Biochemist: What are the two sequences?

Structural biologist: The target is a PAAR domain-containing protein from Actinomycetes, possibly just one domain of it: MGKPVARMNDPVTGTDIHIVLVPSATGTVPTPLPHPYAGRIVGGCVTSVLVNGQPVAVDGSTSQLNSPHIPQGGSFSRPPTGTGRVVAGPCRVLAGGQRLACLGDQVITCNDPVDAPTSTITAASTNVVAG

The starting binder is an antibody Fv, numbered sequentially along each chain: VH: EVQLVESGGGLIQPGGSLRLSCAASGLISDFIIDSWVRQAPGKGLEWVSVIYFLGITGYADSVKGRFTISRDNSKNTLYLQMNSLRAEDTAVYYCARVYLLIPSWGQGTLVTVSS VL: DIQMTQSPSSLSASVGDRVTITCQASQDSDNVFNWYQQKPGKAPKLLIYDTDKLQTGVPSRFSGSGSGTDFTFTISSLQPEDIATYYCQQWDAALLTFGQGTRLEIK

Modelled complex:
Amino acid sequence: MGKPVARMNDPVTGTDIHIVLVPSATGTVPTPLPHPYAGRIVGGCVTSVLVNGQPVAVDGSTSQLNSPHIPQGGSFSRPPTGTGRVVAGPCRVLAGGQRLACLGDQVITCNDPVDAPTSTITAASTNVVAG
Amino acid sequence: EVQLVESGGGLIQPGGSLRLSCAASGLISDFIIDSWVRQAPGKGLEWVSVIYFLGITGYADSVKGRFTISRDNSKNTLYLQMNSLRAEDTAVYYCARVYLLIPSWGQGTLVTVSS
Amino acid sequence: DIQMTQSPSSLSASVGDRVTITCQASQDSDNVFNWYQQKPGKAPKLLIYDTDKLQTGVPSRFSGSGSGTDFTFTISSLQPEDIATYYCQQWDAALLTFGQGTRLEIK
Repeated sequence: MGKPVARMNDPVTGTDIHIVLVPSATGTVPTPLPHPYAGRIVGGCVTSVLVNGQPVAVDGSTSQLNSPHIPQGGSFSRPPTGTGRVVAGPCRVLAGGQRLACLGDQVITCNDPVDAPTSTITAASTNVVAG
Repeated sequence: EVQLVESGGGLIQPGGSLRLSCAASGLISDFIIDSWVRQAPGKGLEWVSVIYFLGITGYADSVKGRFTISRDNSKNTLYLQMNSLRAEDTAVYYCARVYLLIPSWGQGTLVTVSS
Repeated sequence: DIQMTQSPSSLSASVGDRVTITCQASQDSDNVFNWYQQKPGKAPKLLIYDTDKLQTGVPSRFSGSGSGTDFTFTISSLQPEDIATYYCQQWDAALLTFGQGTRLEIK
């Protein structure tokens, strides 16, 4: 059974962990804190293949946060990039030589100390599926 | 400071199984990244597996389907379950822990897979 | 898949020499980049983390630099105790990748 095909502008959601420097009596305390990732696929899509009028997303398509992360209680140790990179699942269908991305595929989003696959494509085409 | 001690290595025949443990002391946090790295005799360092915060795992292609990384936060202990062992899995296995960008390493445990 | 090319694979130098080791990643992925020293029979020892940050207790003759895909490790004045194999290491998402190592010996 196929999965809905992901496209440019489809939502990417998850959780980013970023280190926040929280003030204390002796300076700052580096504190890892969760930050909701809410973004969308913005690039690296195959413009020659449209699904519901949008370029199809593939392995390596990029995402971007809709709004920058806000460091509650301090400042970021490293500025969050807000970026993500789609890791397409084991779909056998290709577009532009790349594996199609689908609903539920992982997205490697900005995290500290390293980017991590803590986000997913959470909505996709309502009527086009790929197996 | 984090200290890591590996155990569970030994001699095993091809096709066998071992479970490695890595006991951590010092730091307790939900926001750590743990990994297993191995080094075959006379060879370089090779990543084996990682477990992120939120329980997300990754594996090198050479071990996918055979090895399973896990972590018991209540015991502050990292595990590597190794199944279907092959001669090429012979190596010193290190655990490593990253907190706040800084990795700490254990001293390693030897796994030998030989008939 | 990200691949690491470390150069040179072996190096002989005299005490007091400046030593340079390079690593090139196959693609730029905004990753954490580390350098390790390993002596025979010992675990790897972190020297440089996050490109250019010196680990506590590491002598200041060690340094790192780089950006994008090109990273450099330098020993400003080689000491006898620096005989070891040096590894670069990249961390990108769930993947850790090591260079193949550079064996450093005294002439």

Biochemist: And the site?

Structural biologist: It is largely nonpolar. Target strands supply Ile17, Ile19, Pro30, Pro32 and Pro34, along with Arg85 and Ile108, and a loop runs from Asn111 to Thr118. Every structure and outcome here is a model's prediction, plausible but untested by experiment.

Biochemist: The first round takes heavy-chain phenylalanine 31 to methionine and phenylalanine 53 to leucine. What do the rings touch?

Structural biologist: Both meet target Ile17, and Phe31 also covers Pro32 and Pro34. The variant is predicted to bind worse than the starting design, our baseline. It cannot be placed reliably, so I can only suggest that the prolines prefer a flat ring to a flexible chain.

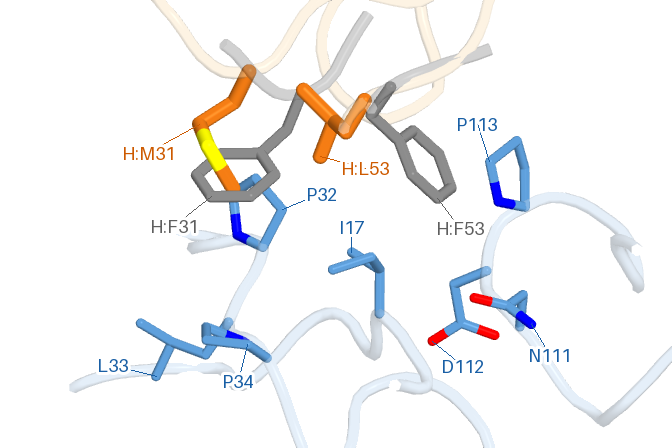
Heavy-chain phenylalanine 31 to methionine and phenylalanine 53 to leucine near target Ile17 and Pro32, with old side chains gray, new ones orange and target residues blue. Here and below, any dashes link polar atoms that lie close in one sampled model; some don't hold up in repeat predictions, and the text doesn't count them.

Biochemist: What about heavy-chain phenylalanine 31 to isoleucine and tyrosine 52 to glutamate, with light-chain aspartate 92 to tryptophan?

Structural biologist: Tyr52 lies against target Val114 and Ala116, and Asp92 forms a salt bridge with target Arg85. This is expected to hurt badly. The pose is uncertain, but a charge on a nonpolar patch and the loss of Arg85's partner could both contribute.

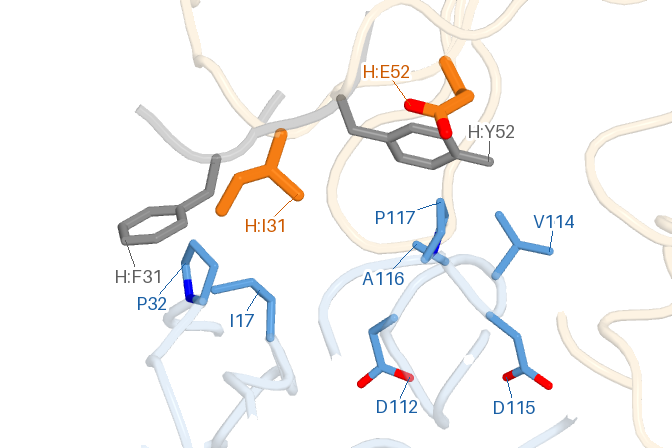
Heavy-chain phenylalanine 31 to isoleucine and tyrosine 52 to glutamate near target Pro32 and Val114.

Biochemist: And heavy-chain tyrosine 52 to arginine, leucine 54 to phenylalanine and leucine 100 to phenylalanine?

Structural biologist: Leu54 touches target Thr15, and Leu100 sits among target Ile19, Pro30 and Pro32. Predicted binding is much worse, with no dependable pose. Arginine may suit Val114 no better than glutamate, though the new rings could also crowd the interface.

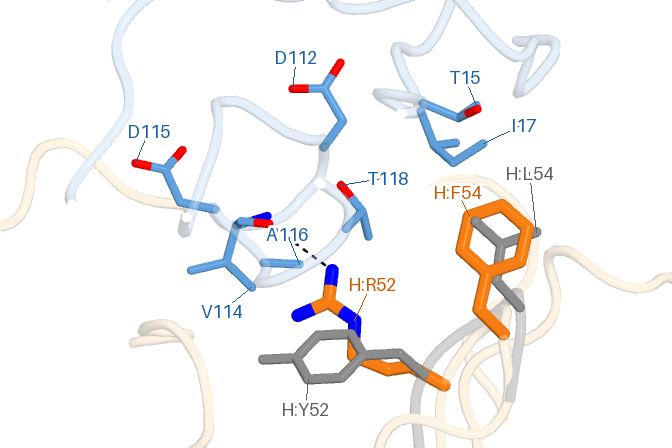
Heavy-chain tyrosine 52 to arginine and leucine 54 to phenylalanine near target Thr15 and Val114.

Biochemist: Next are heavy-chain phenylalanine 53 to leucine and leucine 100 to tyrosine, plus light-chain alanine 93 to threonine.

Structural biologist: Ala93 rests on target Ile108, and its backbone hydrogen-bonds to that of Asp115. By the model, this variant is less likely to bind. Its placement is unresolved, though positions 93 and 100 may have little room for extra bulk.

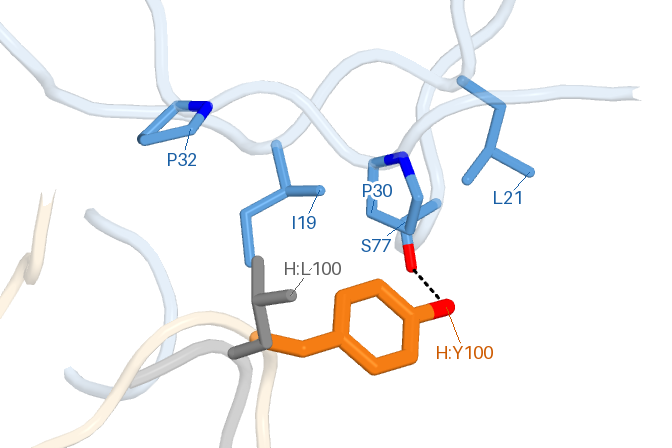
Heavy-chain leucine 100 to tyrosine near target Ile19, Pro30 and Pro32.

Biochemist: Heavy-chain isoleucine 33 to methionine and phenylalanine 53 to arginine, with light-chain aspartate 92 to asparagine?

Structural biologist: Ile33 contacts target Pro113, while the other two face Ile17 and Arg85. The set is predicted to be strongly deleterious. I have no trustworthy structure, but asparagine cannot form a salt bridge, and arginine seems a poor partner for isoleucine.

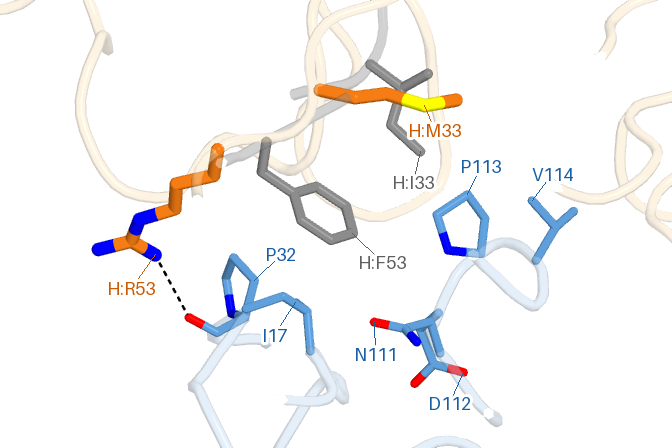
Heavy-chain phenylalanine 53 to arginine and isoleucine 33 to methionine near target Ile17 and Pro113.

Biochemist: How about heavy-chain phenylalanine 53 to isoleucine and light-chain aspartate 30 to arginine?

Structural biologist: Asp30 only grazes target Asp115. The pair is predicted to be neutral, so the baseline stays. Ile53 keeps the Ile17 contact. Arg30 forms salt bridges with target Asp112 and Asp115, touches Cys110 and hydrogen-bonds to the Asn111 backbone. However, it approaches the like-charged Arg78, and heavy-chain Tyr99 leaves target Pro32, so gains and losses may cancel.

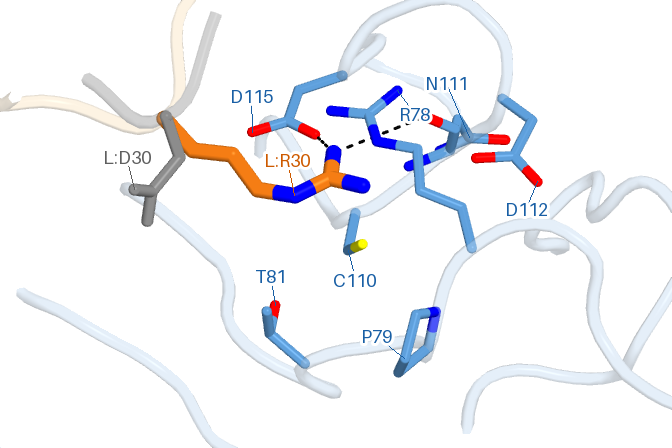
Light-chain aspartate 30 to arginine near target Arg78, Asp112 and Asp115.

Biochemist: Then heavy-chain phenylalanine 53 to proline and leucine 100 to isoleucine, with light-chain aspartate 92 to asparagine?

Structural biologist: Those residues meet target Ile17, the Ile19 patch and Arg85, respectively. The variant is predicted to bind worse, and its pose is unclear. Proline may distort the binder's loop, and Arg85 again loses its opposite charge.

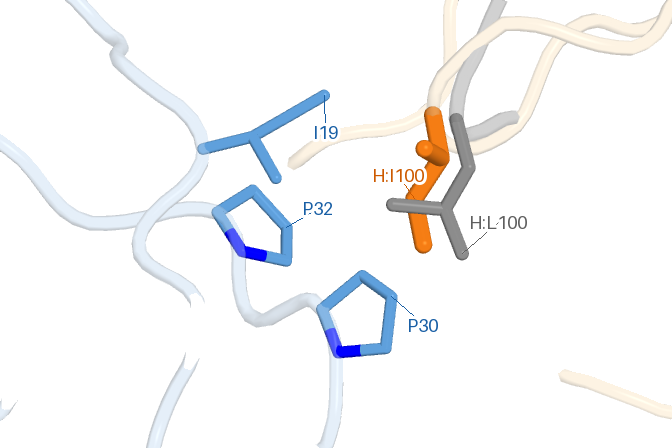
Heavy-chain leucine 100 to isoleucine near target Ile19, Pro30 and Pro32.

Biochemist: What of heavy-chain phenylalanine 31 to tyrosine and leucine 54 to tryptophan?

Structural biologist: Phe31 covers target Ile17, Pro32 and Pro34, and Leu54 meets Thr15. These substitutions are expected to hurt. No reliable pose emerges; the added hydroxyl may lack a partner, or tryptophan may be too large.

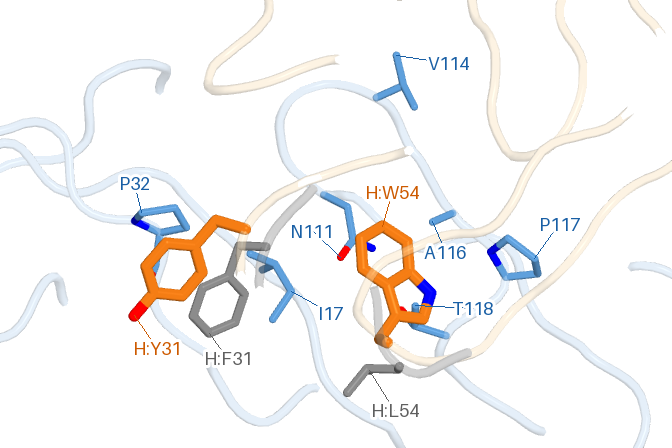
Heavy-chain leucine 54 to tryptophan and phenylalanine 31 to tyrosine, laid onto the baseline's pose near target Ile17, Pro32 and Thr118.

Biochemist: And heavy-chain phenylalanine 53 to tyrosine with leucine 101 to tyrosine?

Structural biologist: Phe53 touches target Ile17, and Leu101 touches Pro113. This design is predicted to bind better and becomes the baseline. Both contacts survive. Tyr53 also reaches Thr118 and hydrogen-bonds to Asn111, while Tyr101 reaches Ile19 and hydrogen-bonds to Ser77. Tyrosine probably suits spots where a nonpolar patch borders polar groups, though I cannot divide the credit.

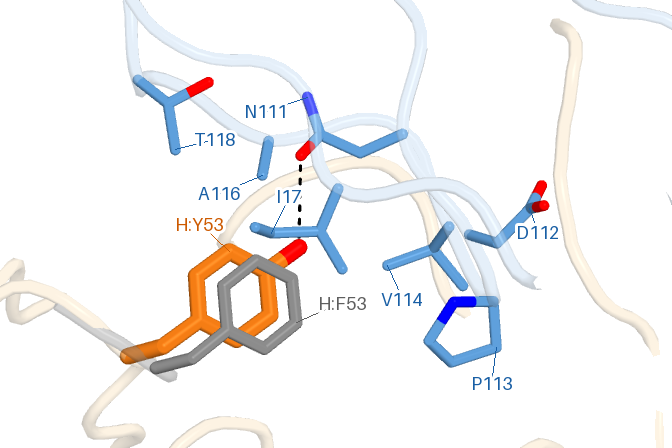
Heavy-chain phenylalanine 53 to tyrosine near target Ile17, Asn111 and Thr118.

Biochemist: From there, heavy-chain tyrosine 52 to serine, tyrosine 99 to phenylalanine and tyrosine 101 to methionine?

Structural biologist: Tyr52 covers target Val114 and Ala116, Tyr99 meets Pro32, and Tyr101 bonds to Ser77. The variant is far less likely to bind, by the model, which leaves its position in doubt. Serine presumably covers too little surface, and methionine has no hydroxyl for Ser77.

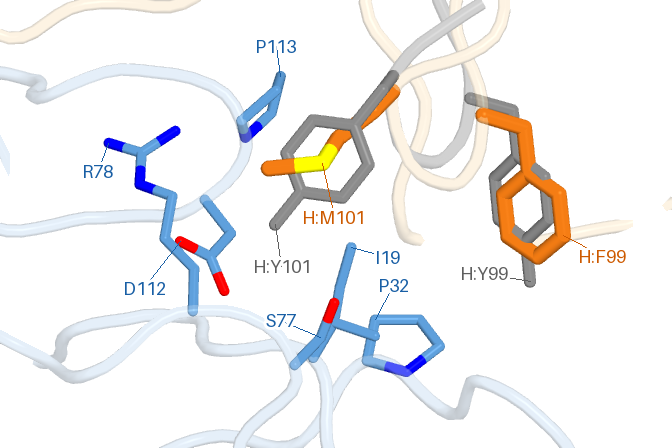
Heavy-chain tyrosine 101 to methionine and tyrosine 99 to phenylalanine near target Pro32, Ser77 and Pro113.

Biochemist: Heavy-chain isoleucine 33 to leucine and isoleucine 56 to leucine?

Structural biologist: Ile33 sits against target Pro113, and Ile56 against Pro117 and Thr118. The change is predicted to be highly deleterious, with no settled pose. These are isomers, so the shape of the branching likely matters at one or both positions.

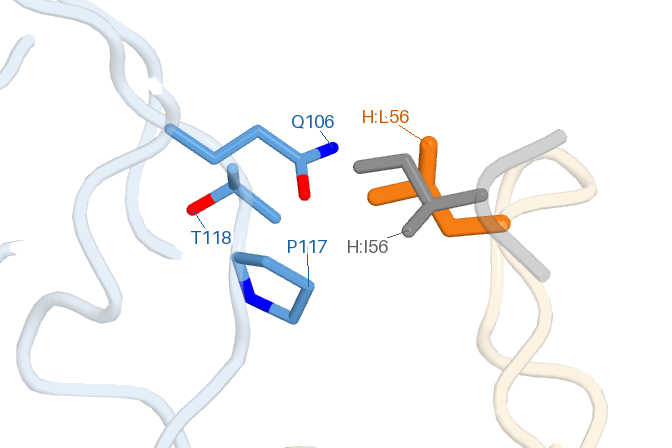
Heavy-chain isoleucine 56 to leucine near target Pro117 and Thr118.

Biochemist: What about heavy-chain tyrosine 52 to isoleucine, leucine 100 to methionine and tyrosine 101 to glutamate?

Structural biologist: The tyrosines cover target Val114 and Pro113, and Leu100 now meets Ile19 and Pro30. This is expected to hurt greatly. The pose is again uncertain, but perhaps position 52 needs a ring, and glutamate sits poorly beside Ile19 and Pro113.

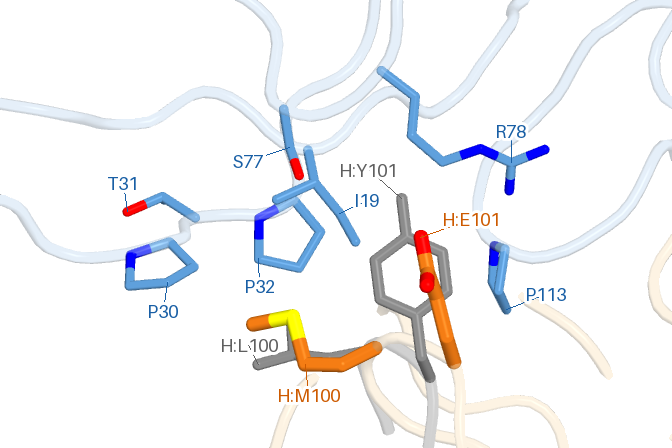
Heavy-chain leucine 100 to methionine and tyrosine 101 to glutamate near target Ile19, Pro30 and Ser77.

Biochemist: And heavy-chain valine 98 to alanine and tyrosine 101 to isoleucine, with light-chain aspartate 30 to glutamate?

Structural biologist: Val98 brushes target Pro113, Asp30 skims Thr81 and Asp115, and Tyr101 spans Ile19, Ser77 and Pro113. The variant is predicted to bind worse. Ile101 keeps only Pro113, Ala98 and Glu30 make no lasting contact, and heavy-chain Tyr53 loses its bond to Asn111. The lost reach at 101 is a plausible cause.

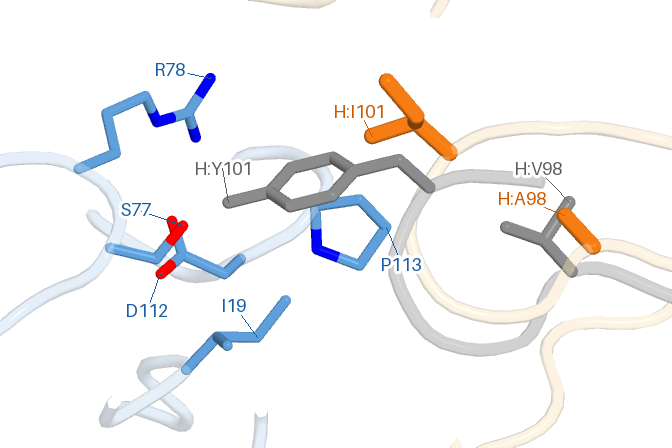
Heavy-chain tyrosine 101 to isoleucine and valine 98 to alanine near target Ile19, Ser77 and Pro113.

Biochemist: Next, heavy-chain leucine 100 to alanine, with light-chain alanine 94 to leucine and leucine 96 to isoleucine?

Structural biologist: Leu100 contacts target Ile19 and Pro30, while neither light-chain residue touches the target consistently. The combination is predicted to be beneficial, and all three carry forward. Ala100 meets Pro30 and Pro32, Leu94 reaches Pro117, and Ile96 still makes no steady contact. Heavy-chain Phe31 regains Pro34, a contact that had lapsed. Less bulk at 100 may improve the seating, or Leu94's added packing may be responsible.

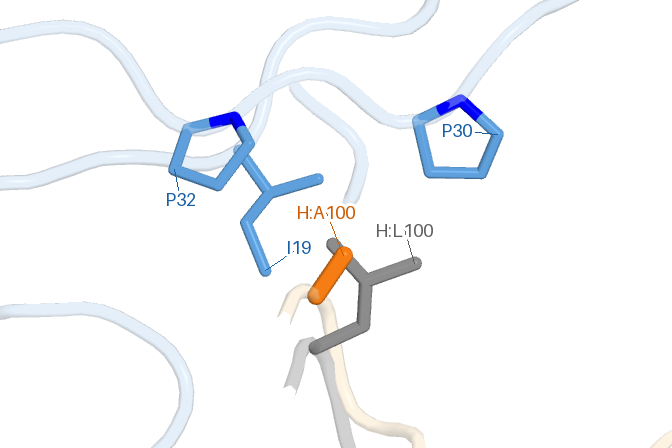
Heavy-chain leucine 100 to alanine near target Ile19, Pro30 and Pro32.

Biochemist: What does light-chain tryptophan 91 to glutamine do?

Structural biologist: Trp91 lies against target Val114. Its replacement is expected to help, and joins the baseline. Gln91 still touches Val114. Heavy-chain Tyr52 gains a hydrogen bond to the Val114 backbone, and heavy-chain Tyr53 gains one to the Asp112 backbone while giving up Asn111 and Thr118. This substitution acts alone, and I infer that a slimmer side chain lets the target loop settle against the tyrosines.

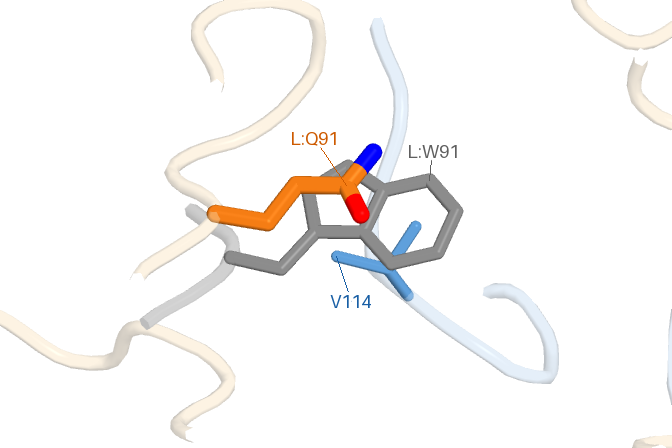
Light-chain tryptophan 91 to glutamine beside target Val114.

Biochemist: And heavy-chain tyrosine 53 to phenylalanine and leucine 54 to asparagine, with light-chain aspartate 92 to glutamate?

Structural biologist: Tyr53 touches target Ile17 and bonds to Asp112, Leu54 now meets Thr118, and Asp92 pairs with Arg85. By the model, binding becomes less likely. Glu92 keeps the salt bridge, Phe53 touches Thr15, Ile17 and Thr118, and Asn54 retains Thr118 and bonds to the Pro117 backbone. But the Asp112 bond is gone, heavy-chain Tyr52 shifts from Val114 to Pro117, and heavy-chain Ile56 loses Thr118. Losing both tyrosine bonds probably outweighs the gains.

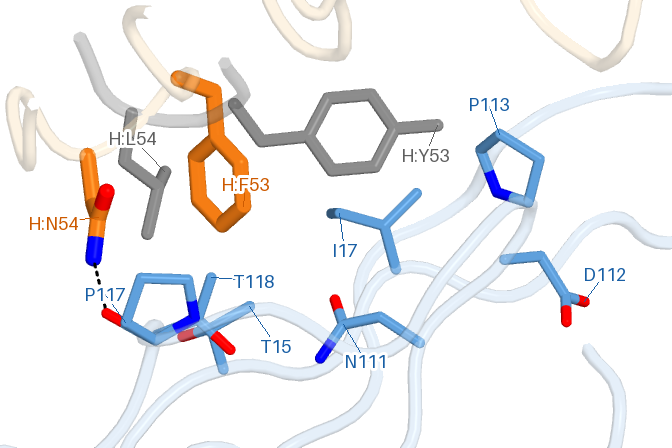
Heavy-chain tyrosine 53 to phenylalanine and leucine 54 to asparagine near target Ile17, Asp112 and Thr118.

Biochemist: Which design comes out best?

Structural biologist: The one with heavy-chain Tyr53, Ala100 and Tyr101, and light-chain Gln91, Leu94 and Ile96. It is predicted to bind far better than the start, with a confidently modelled interface: VH: EVQLVESGGGLIQPGGSLRLSCAASGLISDFIIDSWVRQAPGKGLEWVSVIYYLGITGYADSVKGRFTISRDNSKNTLYLQMNSLRAEDTAVYYCARVYAYIPSWGQGTLVTVSS VL: DIQMTQSPSSLSASVGDRVTITCQASQDSDNVFNWYQQKPGKAPKLLIYDTDKLQTGVPSRFSGSGSGTDFTFTISSLQPEDIATYYCQQQDALLITFGQGTRLEIK

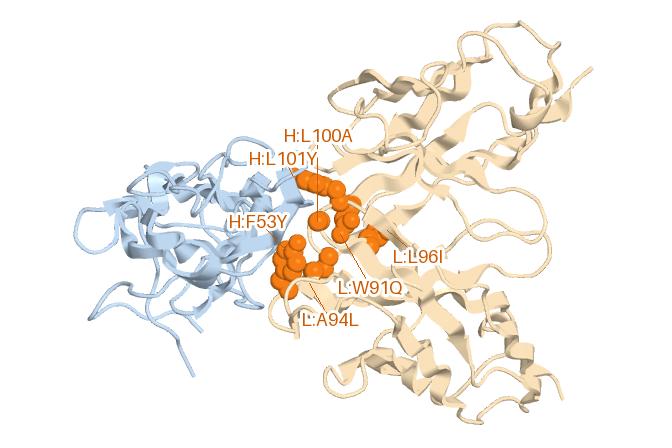
The final complex, with the target pale blue, the binder pale orange and side chains that differ from the start as orange spheres.

Biochemist: So what does this target want?

Structural biologist: The predictions favor close nonpolar packing edged with hydrogen bonds. On the heavy chain, that means Phe31 over target Ile17, Pro32 and Pro34, Tyr99 on Pro32, and isoleucines at 33 and 56 against Pro113 and Pro117. Tyrosines at 52, 53 and 101 combine packing with bonds to the Val114 backbone, the Asp112 backbone and Ser77. On the light chain, they favor an acid at 92 facing Arg85, alanine at 93 against Ile108 and leucine at 94 on Pro117.

They disfavor bulk at light-chain 91 and probably heavy-chain 100, charges against the nonpolar patches, and replacing heavy-chain Tyr52, since every variant lacking it is predicted to bind far worse. Most substitutions come in groups, so only the preference for glutamine over tryptophan at light-chain 91 rests on an isolated change.